Scientist: How does a binder grip a surface where acidic side chains lie beside a hydrophobic patch and exposed loop backbone? That is the problem at this site on our target, a DUF952 domain-containing protein from Acidimicrobiia.

The target sequence is: MPGNLYHAAIPEEWERARIAGSYTVSTRERSLDDEGFIHCSYHHQVEQVANNFYADLPDLMLLEIDPTQLNVAVLDENLDGGDERFPHVYGPVPLHAIVAASPWIRSPDGRYVLDAGD

The starting minibinder, 83 residues long, is: SQVEYNRSRLAKLVAKANSTDDPELKAFAAKMEKEITPVIDEFEKKLNEAGGEYTEEVQDLLDKIARLQRKLHKRIKAWFARQ

In silico complex, binder last:
């Protein structure tokens, strides 16, 4: 794996995962059981995913996942017919593999931007 | 554990197929269960022999399980999409 994986999580679902001990949400309203995998992103992809699927939400949790701590299958796949491959995590993500969980606030112009600035 | 997760996942997919009245889907699920179960068994065996370490061989078996479970799940999803 060339680096960590990223996942835009709904804050309530992240809170449930902290209590449960693992994270099992694939995309908005679709669980690991529903999809068979958790949809993740490489760093350069996560901003577009947030804006494509979560632009109506005022905030998210940006999860950073260390794939070396996962012990699940991570397959780099293009299952939706688009131009890009995405990392798909075929199992629950344990909390110890989530190396950062950062609030990610939508900017006033309605877009998510990774550059936190100051 | 990943062994428990994958056994439970397979059982859930097979039960989903068996909940339908479609004999072809049920037969496909039974065939896939016969194919996937020994791979999960080998994964468990090799993981235990490696002391819980995810060696390349252990990881390859886990990846194979994921691809096979996806094949079963895809067939089930396609069936429900046509209903």
């Amino acid at each position: 794996m060339p680096g960590n994986l990223y996942h835009a999580a709904i804050p309530e679902e992240w809170e449930r995962a902290r209590i449960a001990g693992s994270y099992t949400v694939s995309t908005r309203e679709r669980s690991l059981d529903d999809e068979g995998f958790i949809h993740c992103s490489y760093h350069h992809q996560v901003e577009q995913v947030a804006n494509n699927f979560y632009a109506d939400l005022p905030d998210l949790m940006l999860l950073e996942i260390d794939p070396t701590q996962l012990n699940v299958a991570v397959l780099d796949e293009n299952l939706d017919g688009g131009d890009e491959r995405f990392p798909h995590v075929y199992g629950p993500v344990p909390l110890h593999a989530i190396v950062a969980a950062s609030p990610w606030i939508r900017s006033p112009d309605g877009r998510y931007v990774l550059d936190a600035g100051d | 554990s990943q062994v428990e997760y994958n056994r439970s996942r397979l059982a859930k997919l097979v039960a989903k197929a068996n909940s339908t009245d479609d004999p072809e889907l049920k037969a496909f699920a039974a065939k896939m269960e016969k194919e996937i179960t020994p791979v999960i068994d080998e994964f468990e065996k090799k993981l235990n022999e490696a002391g819980g370490e995810y060696t390349e061989e252990v990881q390859d078996l886990l990846d194979k399980i994921a691809r096979l479970q996806r094949k079963l799940h895809k067939r089930i999803k396609a069936w429900f999409a046509r209903q």

Colleague: It has to cover the nonpolar groups while giving the polar ones partners or access to water. All the structures and binding effects here are computed, and none has been tested experimentally.

Scientist: In the first trial, is K12L with A66S deleterious to binding?

Colleague: Yes, it is predicted to be severely deleterious. The binder's Lys12, in helix 1, forms a salt bridge with target Asp33, and its Ala66, in helix 3, rests against target Tyr90. Leucine removes the charge and serine puts a hydroxyl at a nonpolar contact. Either could be responsible, and the variant has no reliable pose to inspect. The starting sequence remains the working design.

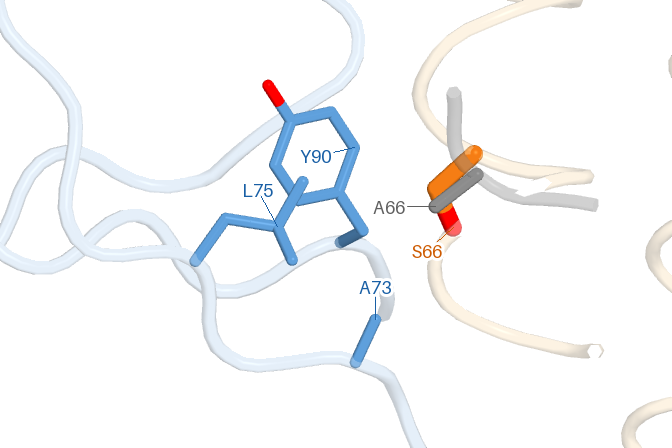
A66S is shown near target Ala73, Leu75 and Tyr90, with the old side chain gray, the new one orange and target residues blue. Here and below, any dashes link polar atoms that lie close in one sampled model; the description keeps to bonds found in a majority of the models.

Scientist: I'm worried L62A with A66K might wreck binding. Should I be?

Colleague: Yes, binding is predicted to worsen greatly. The binder's Leu62, in helix 3, covers target Val72 and Ala73. Alanine would shrink that cover, while lysine at 66 would bring a long, charged side chain up against target Tyr90. Both explanations are inferences, since the variant cannot be placed with confidence.

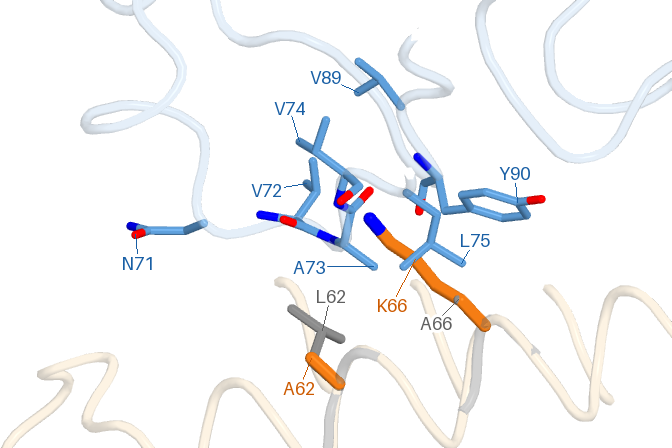
L62A and A66K are laid onto the earlier design's pose, near target Val72, Ala73, Leu75 and Tyr90.

Scientist: Is the Y54S variant predicted to bind more strongly?

Colleague: No, it is predicted to bind much more weakly. Tyr54, in a binder loop, leans on target Asn71, whereas serine makes no lasting contact. Binder Gln59 also loses its hydrogen bond to the backbone of target Val72, and binder Arg70 leaves target Tyr90. A new hydrogen bond from binder Gln2 to the target's Asn71 backbone apparently cannot compensate. The ring may help seat the wider interface.

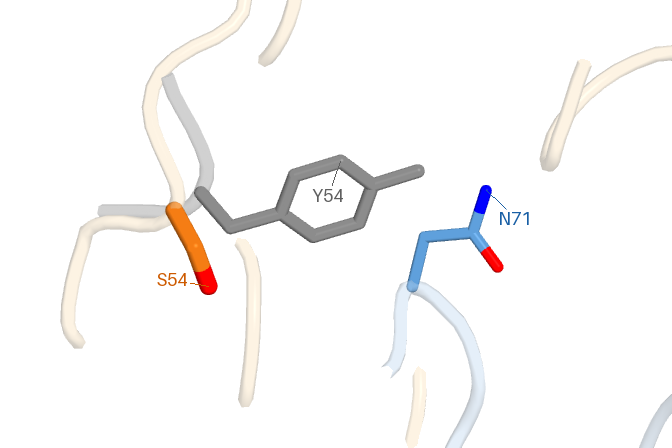
Y54S is shown beside target Asn71.

Scientist: Which direction does affinity move with Y5F?

Colleague: Steeply downward, in the prediction. In helix 1, either ring lies against target Leu32, Gly91 and Pro92, and binder His73 even gains a hydrogen bond to the backbone of target Glu35. Only a hydroxyl is removed, and the contacts don't explain the cost.

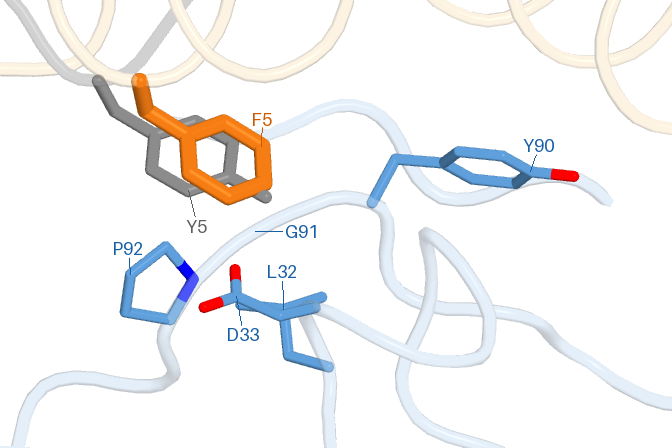
Y5F is shown among target Leu32, Asp33, Tyr90, Gly91 and Pro92.

Scientist: Is R70K deleterious to binding?

Colleague: Yes, the predicted harm is large. The binder's Arg70, in helix 3, pairs with target Glu77 and lies against target Leu79 and Tyr90. Lysine keeps the salt bridge and the tyrosine contact but loses Leu79, while binder Arg67 picks up target Leu75. Charge alone seems insufficient here, and arginine's reach and broad, flat end may matter.

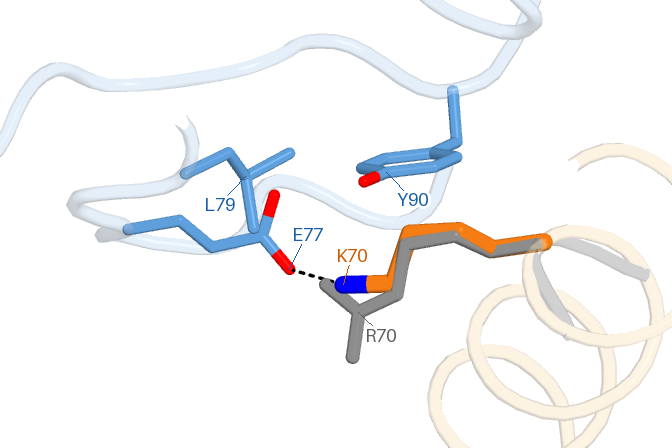
R70K is shown with target Glu77, Leu79 and Tyr90.

Scientist: Should I worry that Q59L with H73I might wreck binding?

Colleague: Yes, modelled binding is far worse. Both positions are in helix 3 and hydrogen-bond to target backbone, binder Gln59 at Val72 and binder His73 at Asp34. The histidine also touches target Glu35. Leucine and isoleucine side chains cannot make such bonds, which may be why no convincing pose emerges, but their effects can't be separated.

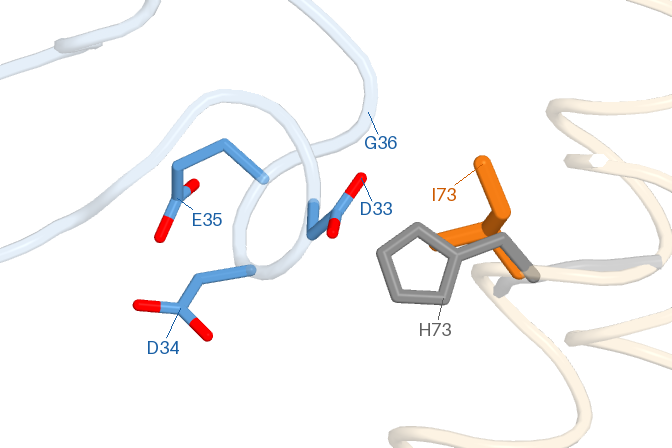
H73I is laid onto the earlier design's pose, beside target Asp33, Asp34, Glu35 and Gly36.

Scientist: Is the variant with R9K and A78E predicted to bind more strongly?

Colleague: Yes, its predicted binding is stronger. In helix 1, binder Arg9 engages target Asp33 through packing, a salt bridge and a backbone hydrogen bond. Lysine instead bonds to the backbone of target Gly36. Position 78, in helix 3, has no steady contact before or after. Elsewhere, binder Arg70 adds packing against target Glu77, and binder Lys77 bonds to the backbone of target Glu35. The gain may come from this rearrangement, though neither change can be credited alone. Both enter the working design.

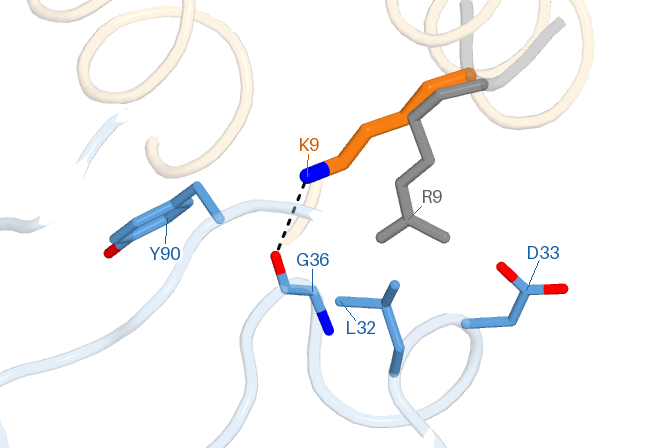
R9K is shown with target Leu32, Asp33, Gly36 and Tyr90.

Scientist: Which way does affinity move with Y5W and H73Q?

Colleague: Upward, as computed, and both are carried forward. Binder Trp5 keeps the contacts with target Leu32, Gly91 and Pro92 and also reaches Val72, so the larger ring plausibly covers the patch better. Binder position 73 trades its bond to the target's Asp34 backbone for packing against Asp33.

The whole pose shifts too. Binder Gln2 and Tyr54 stop packing against target Asn71, but Gln2 gains a backbone-to-backbone hydrogen bond there, plus bonds to the backbone of target Ala73 and Tyr90. Binder Lys9 gives up target Gly36 and now pairs with Asp33. The credit belongs to the changes jointly.

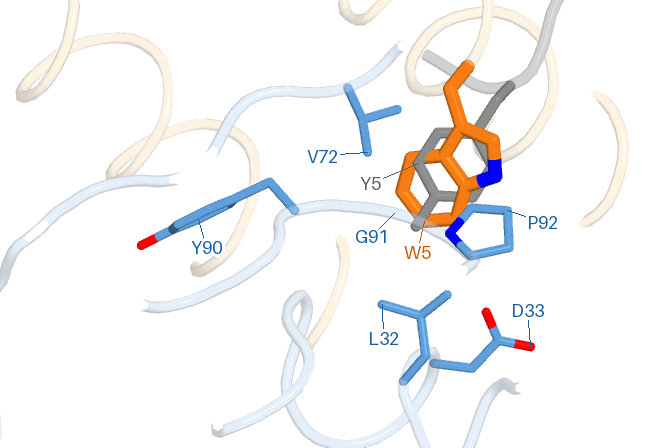
Y5W is shown with target Leu32, Val72, Gly91 and Pro92.

Scientist: Is S1D with K9E deleterious?

Colleague: Yes, strongly so in the prediction. Binder Lys9 has a salt bridge, packing and a backbone hydrogen bond with target Asp33, and glutamate replaces these with a close approach of negative charges. At the binder's tip, Ser1 only grazes target Asn71 and Val72, while Asp1 forms a backbone-to-backbone bond with Asn71. Repulsion is the likelier cause, though this trial doesn't isolate it.

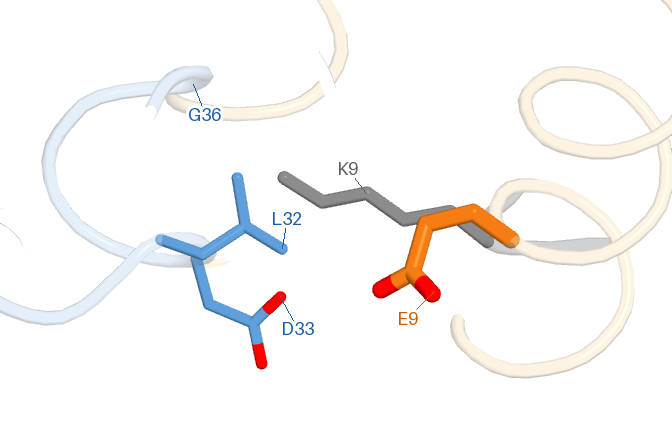
K9E is shown near target Leu32, Asp33 and Gly36.

Scientist: I'm worried about Q2M with K9Q. Should I be?

Colleague: Yes, binding is expected to deteriorate sharply. Binder Gln2, in helix 1, lies against target Val72 and Tyr90 and bonds to the backbone of Asn71, Ala73 and Tyr90. Methionine lacks its side-chain amide, and glutamine at 9 cannot form a salt bridge with target Asp33. With no trustworthy pose, either loss remains a possible cause.

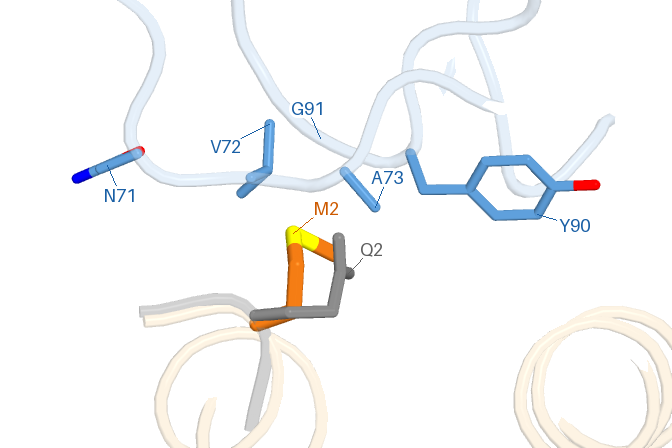
Q2M is laid onto the earlier design's pose, among target Asn71, Val72, Ala73 and Tyr90.

Scientist: Is W5Y with R70F predicted to bind more strongly?

Colleague: No, predicted binding is far weaker, and the pose is uncertain. Tyrosine would give up some of binder Trp5's spread over target Leu32, Val72, Gly91 and Pro92. Since the shift, binder Arg70 lies along target Asp34 and Glu35 and bonds to the latter's backbone, a poor setting for phenylalanine. Tyr5 serves in earlier designs, so I suspect R70F more, without proof.

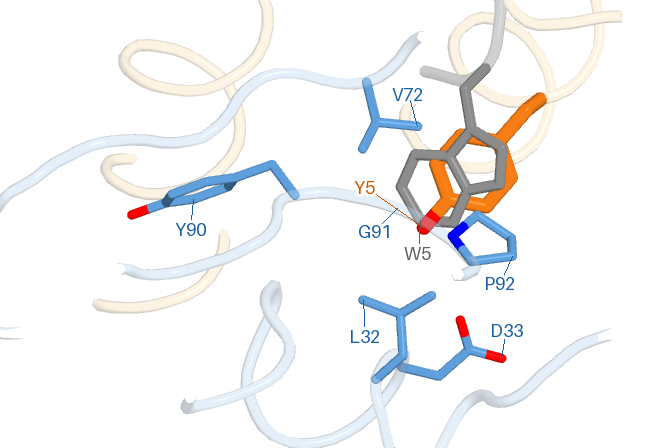
W5Y is shown with target Leu32, Val72, Gly91 and Pro92.

Scientist: Where does affinity go with Q2I and L62F?

Colleague: Far downward, by prediction. Isoleucine cannot reproduce the side-chain hydrogen bonding of binder Gln2 to the target's loop backbone. Binder Leu62 now nestles against target Leu75 and Tyr90, where a rigid phenyl ring might fit poorly. No dependable pose is available to settle which matters more.

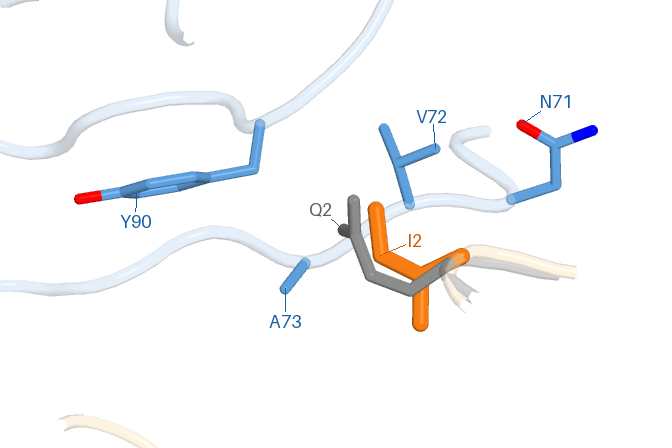
Q2I is laid onto the earlier design's pose, near target Asn71, Val72, Ala73 and Tyr90.

Scientist: Is L13K deleterious to binding?

Colleague: No, it is predicted to be neutral. Binder Leu13, in helix 1, makes no persistent contact, and lysine merely brushes target Asp33, while binder Lys77 gains packing against target Asp34. A positive charge at the fringe seems to add little. The working design keeps Leu13.

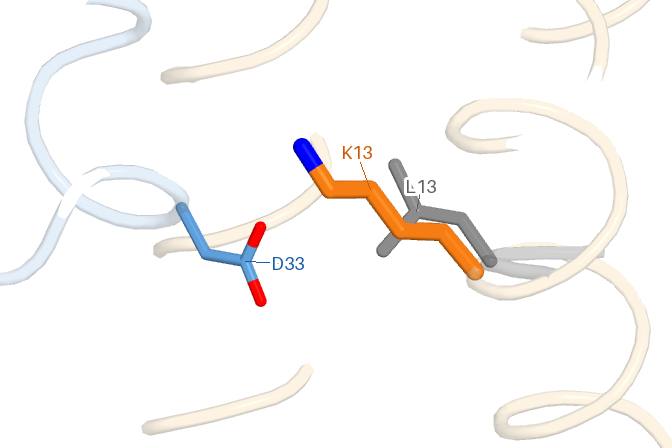
L13K is shown beside target Asp33.

Scientist: Should I worry that D63R might wreck binding?

Colleague: No, it is predicted to enhance it. Binder Asp63, in helix 3, hydrogen-bonds to target Tyr90 but sits close to the negative charge of target Glu77. Arginine forms a salt bridge with that glutamate and lies against both it and target Leu75. Turning repulsion into attraction probably outweighs losing the hydrogen bond, along with the packing of binder Gln2 against target Tyr90 and binder Tyr54 against target Leu75. Arg63 joins the working design.

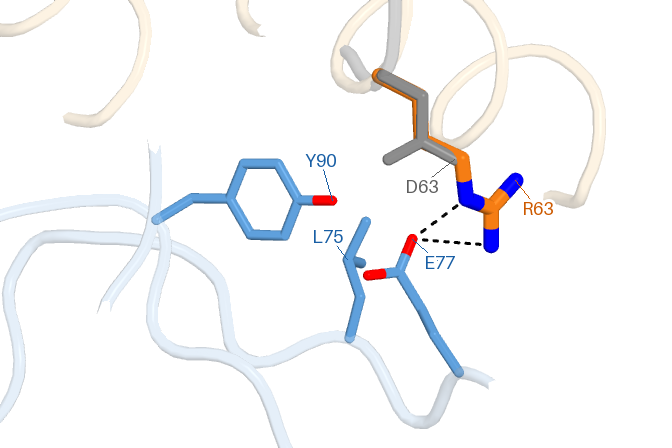
D63R is shown with target Leu75, Glu77 and Tyr90.

Scientist: Is the variant with K9S and Q73N predicted to bind more strongly?

Colleague: No, its modelled binding is comparable. Serine loses binder Lys9's salt bridge and hardly reaches target Asp33. Asparagine keeps binder Gln73's packing against target Asp33 and hydrogen bond to Asp34, and adds a bond to the Asp33 backbone. Binder Lys77 also gains packing against target Asp34. Gains may offset losses, or that salt bridge may matter little. Neither change is kept.

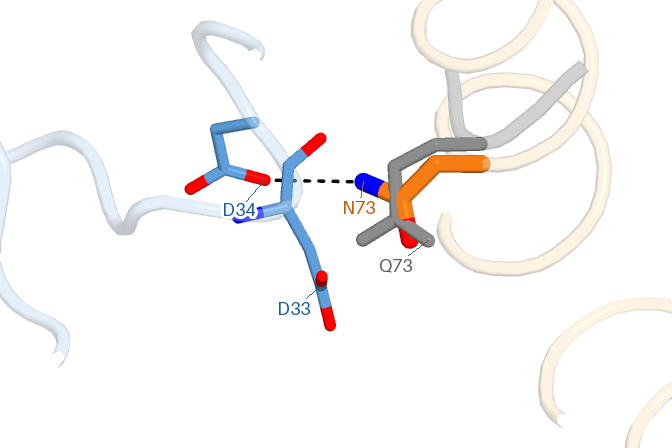
Q73N is shown beside target Asp33 and Asp34.

Scientist: Which direction does affinity move with L62R?

Colleague: Sharply downward in the prediction, so Leu62 stays. That binder leucine sits against target Leu75 and Tyr90, and the arginine variant finds no credible pose. A charge that suits neighbouring position 63 is probably costly to bury in this nonpolar contact.

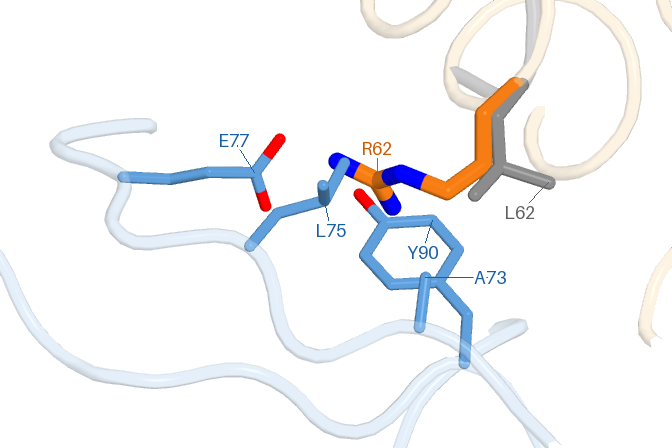
L62R is laid onto the earlier design's pose, near target Ala73, Leu75, Glu77 and Tyr90.

Scientist: Which design comes out best overall?

Colleague: The one carrying Y5W, R9K, D63R, H73Q and A78E. It is predicted to bind far better than the start, with a confidently modelled interface.

Its sequence is: SQVEWNRSKLAKLVAKANSTDDPELKAFAAKMEKEITPVIDEFEKKLNEAGGEYTEEVQDLLRKIARLQRKLQKRIKEWFARQ

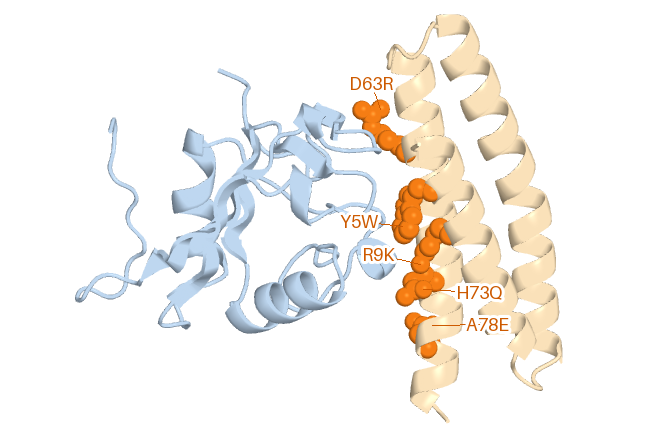
The final complex is shown with the target pale blue, the binder pale orange and side chains that differ from the start as orange spheres.

Scientist: So what does this target want from a binder?

Colleague: The predictions favor well-fitted cover for its hydrophobic patch: binder Trp5 over target Leu32, Val72, Gly91 and Pro92, binder Leu62 against target Leu75 and Tyr90, and the binder's small Ala66 against that same tyrosine. Alongside, they favor glutamine at binder position 2 to bond with exposed backbone, and tyrosine at 54, which ends up against target Ala73.

For the acidic residues, they favor positive or polar partners. Binder Arg63 pairs with target Glu77, binder Lys9 with target Asp33 and binder Lys77 with target Asp34, although Lys9 appears replaceable when Q73N accompanies K9S. An amide at binder position 73 suits this stretch, and binder Arg70 lies along it despite the nearby like charge of target Arg30.

They disfavor an acid facing an acid, a charge at binder position 62, and trimming 54 to serine. Hydrophobic replacements at 2, 59, 70 and 73 also fare badly, though only tested in paired changes. Even conservative swaps need caution, since Y5F and R70K keep most or all of their contacts yet lose much of their predicted binding.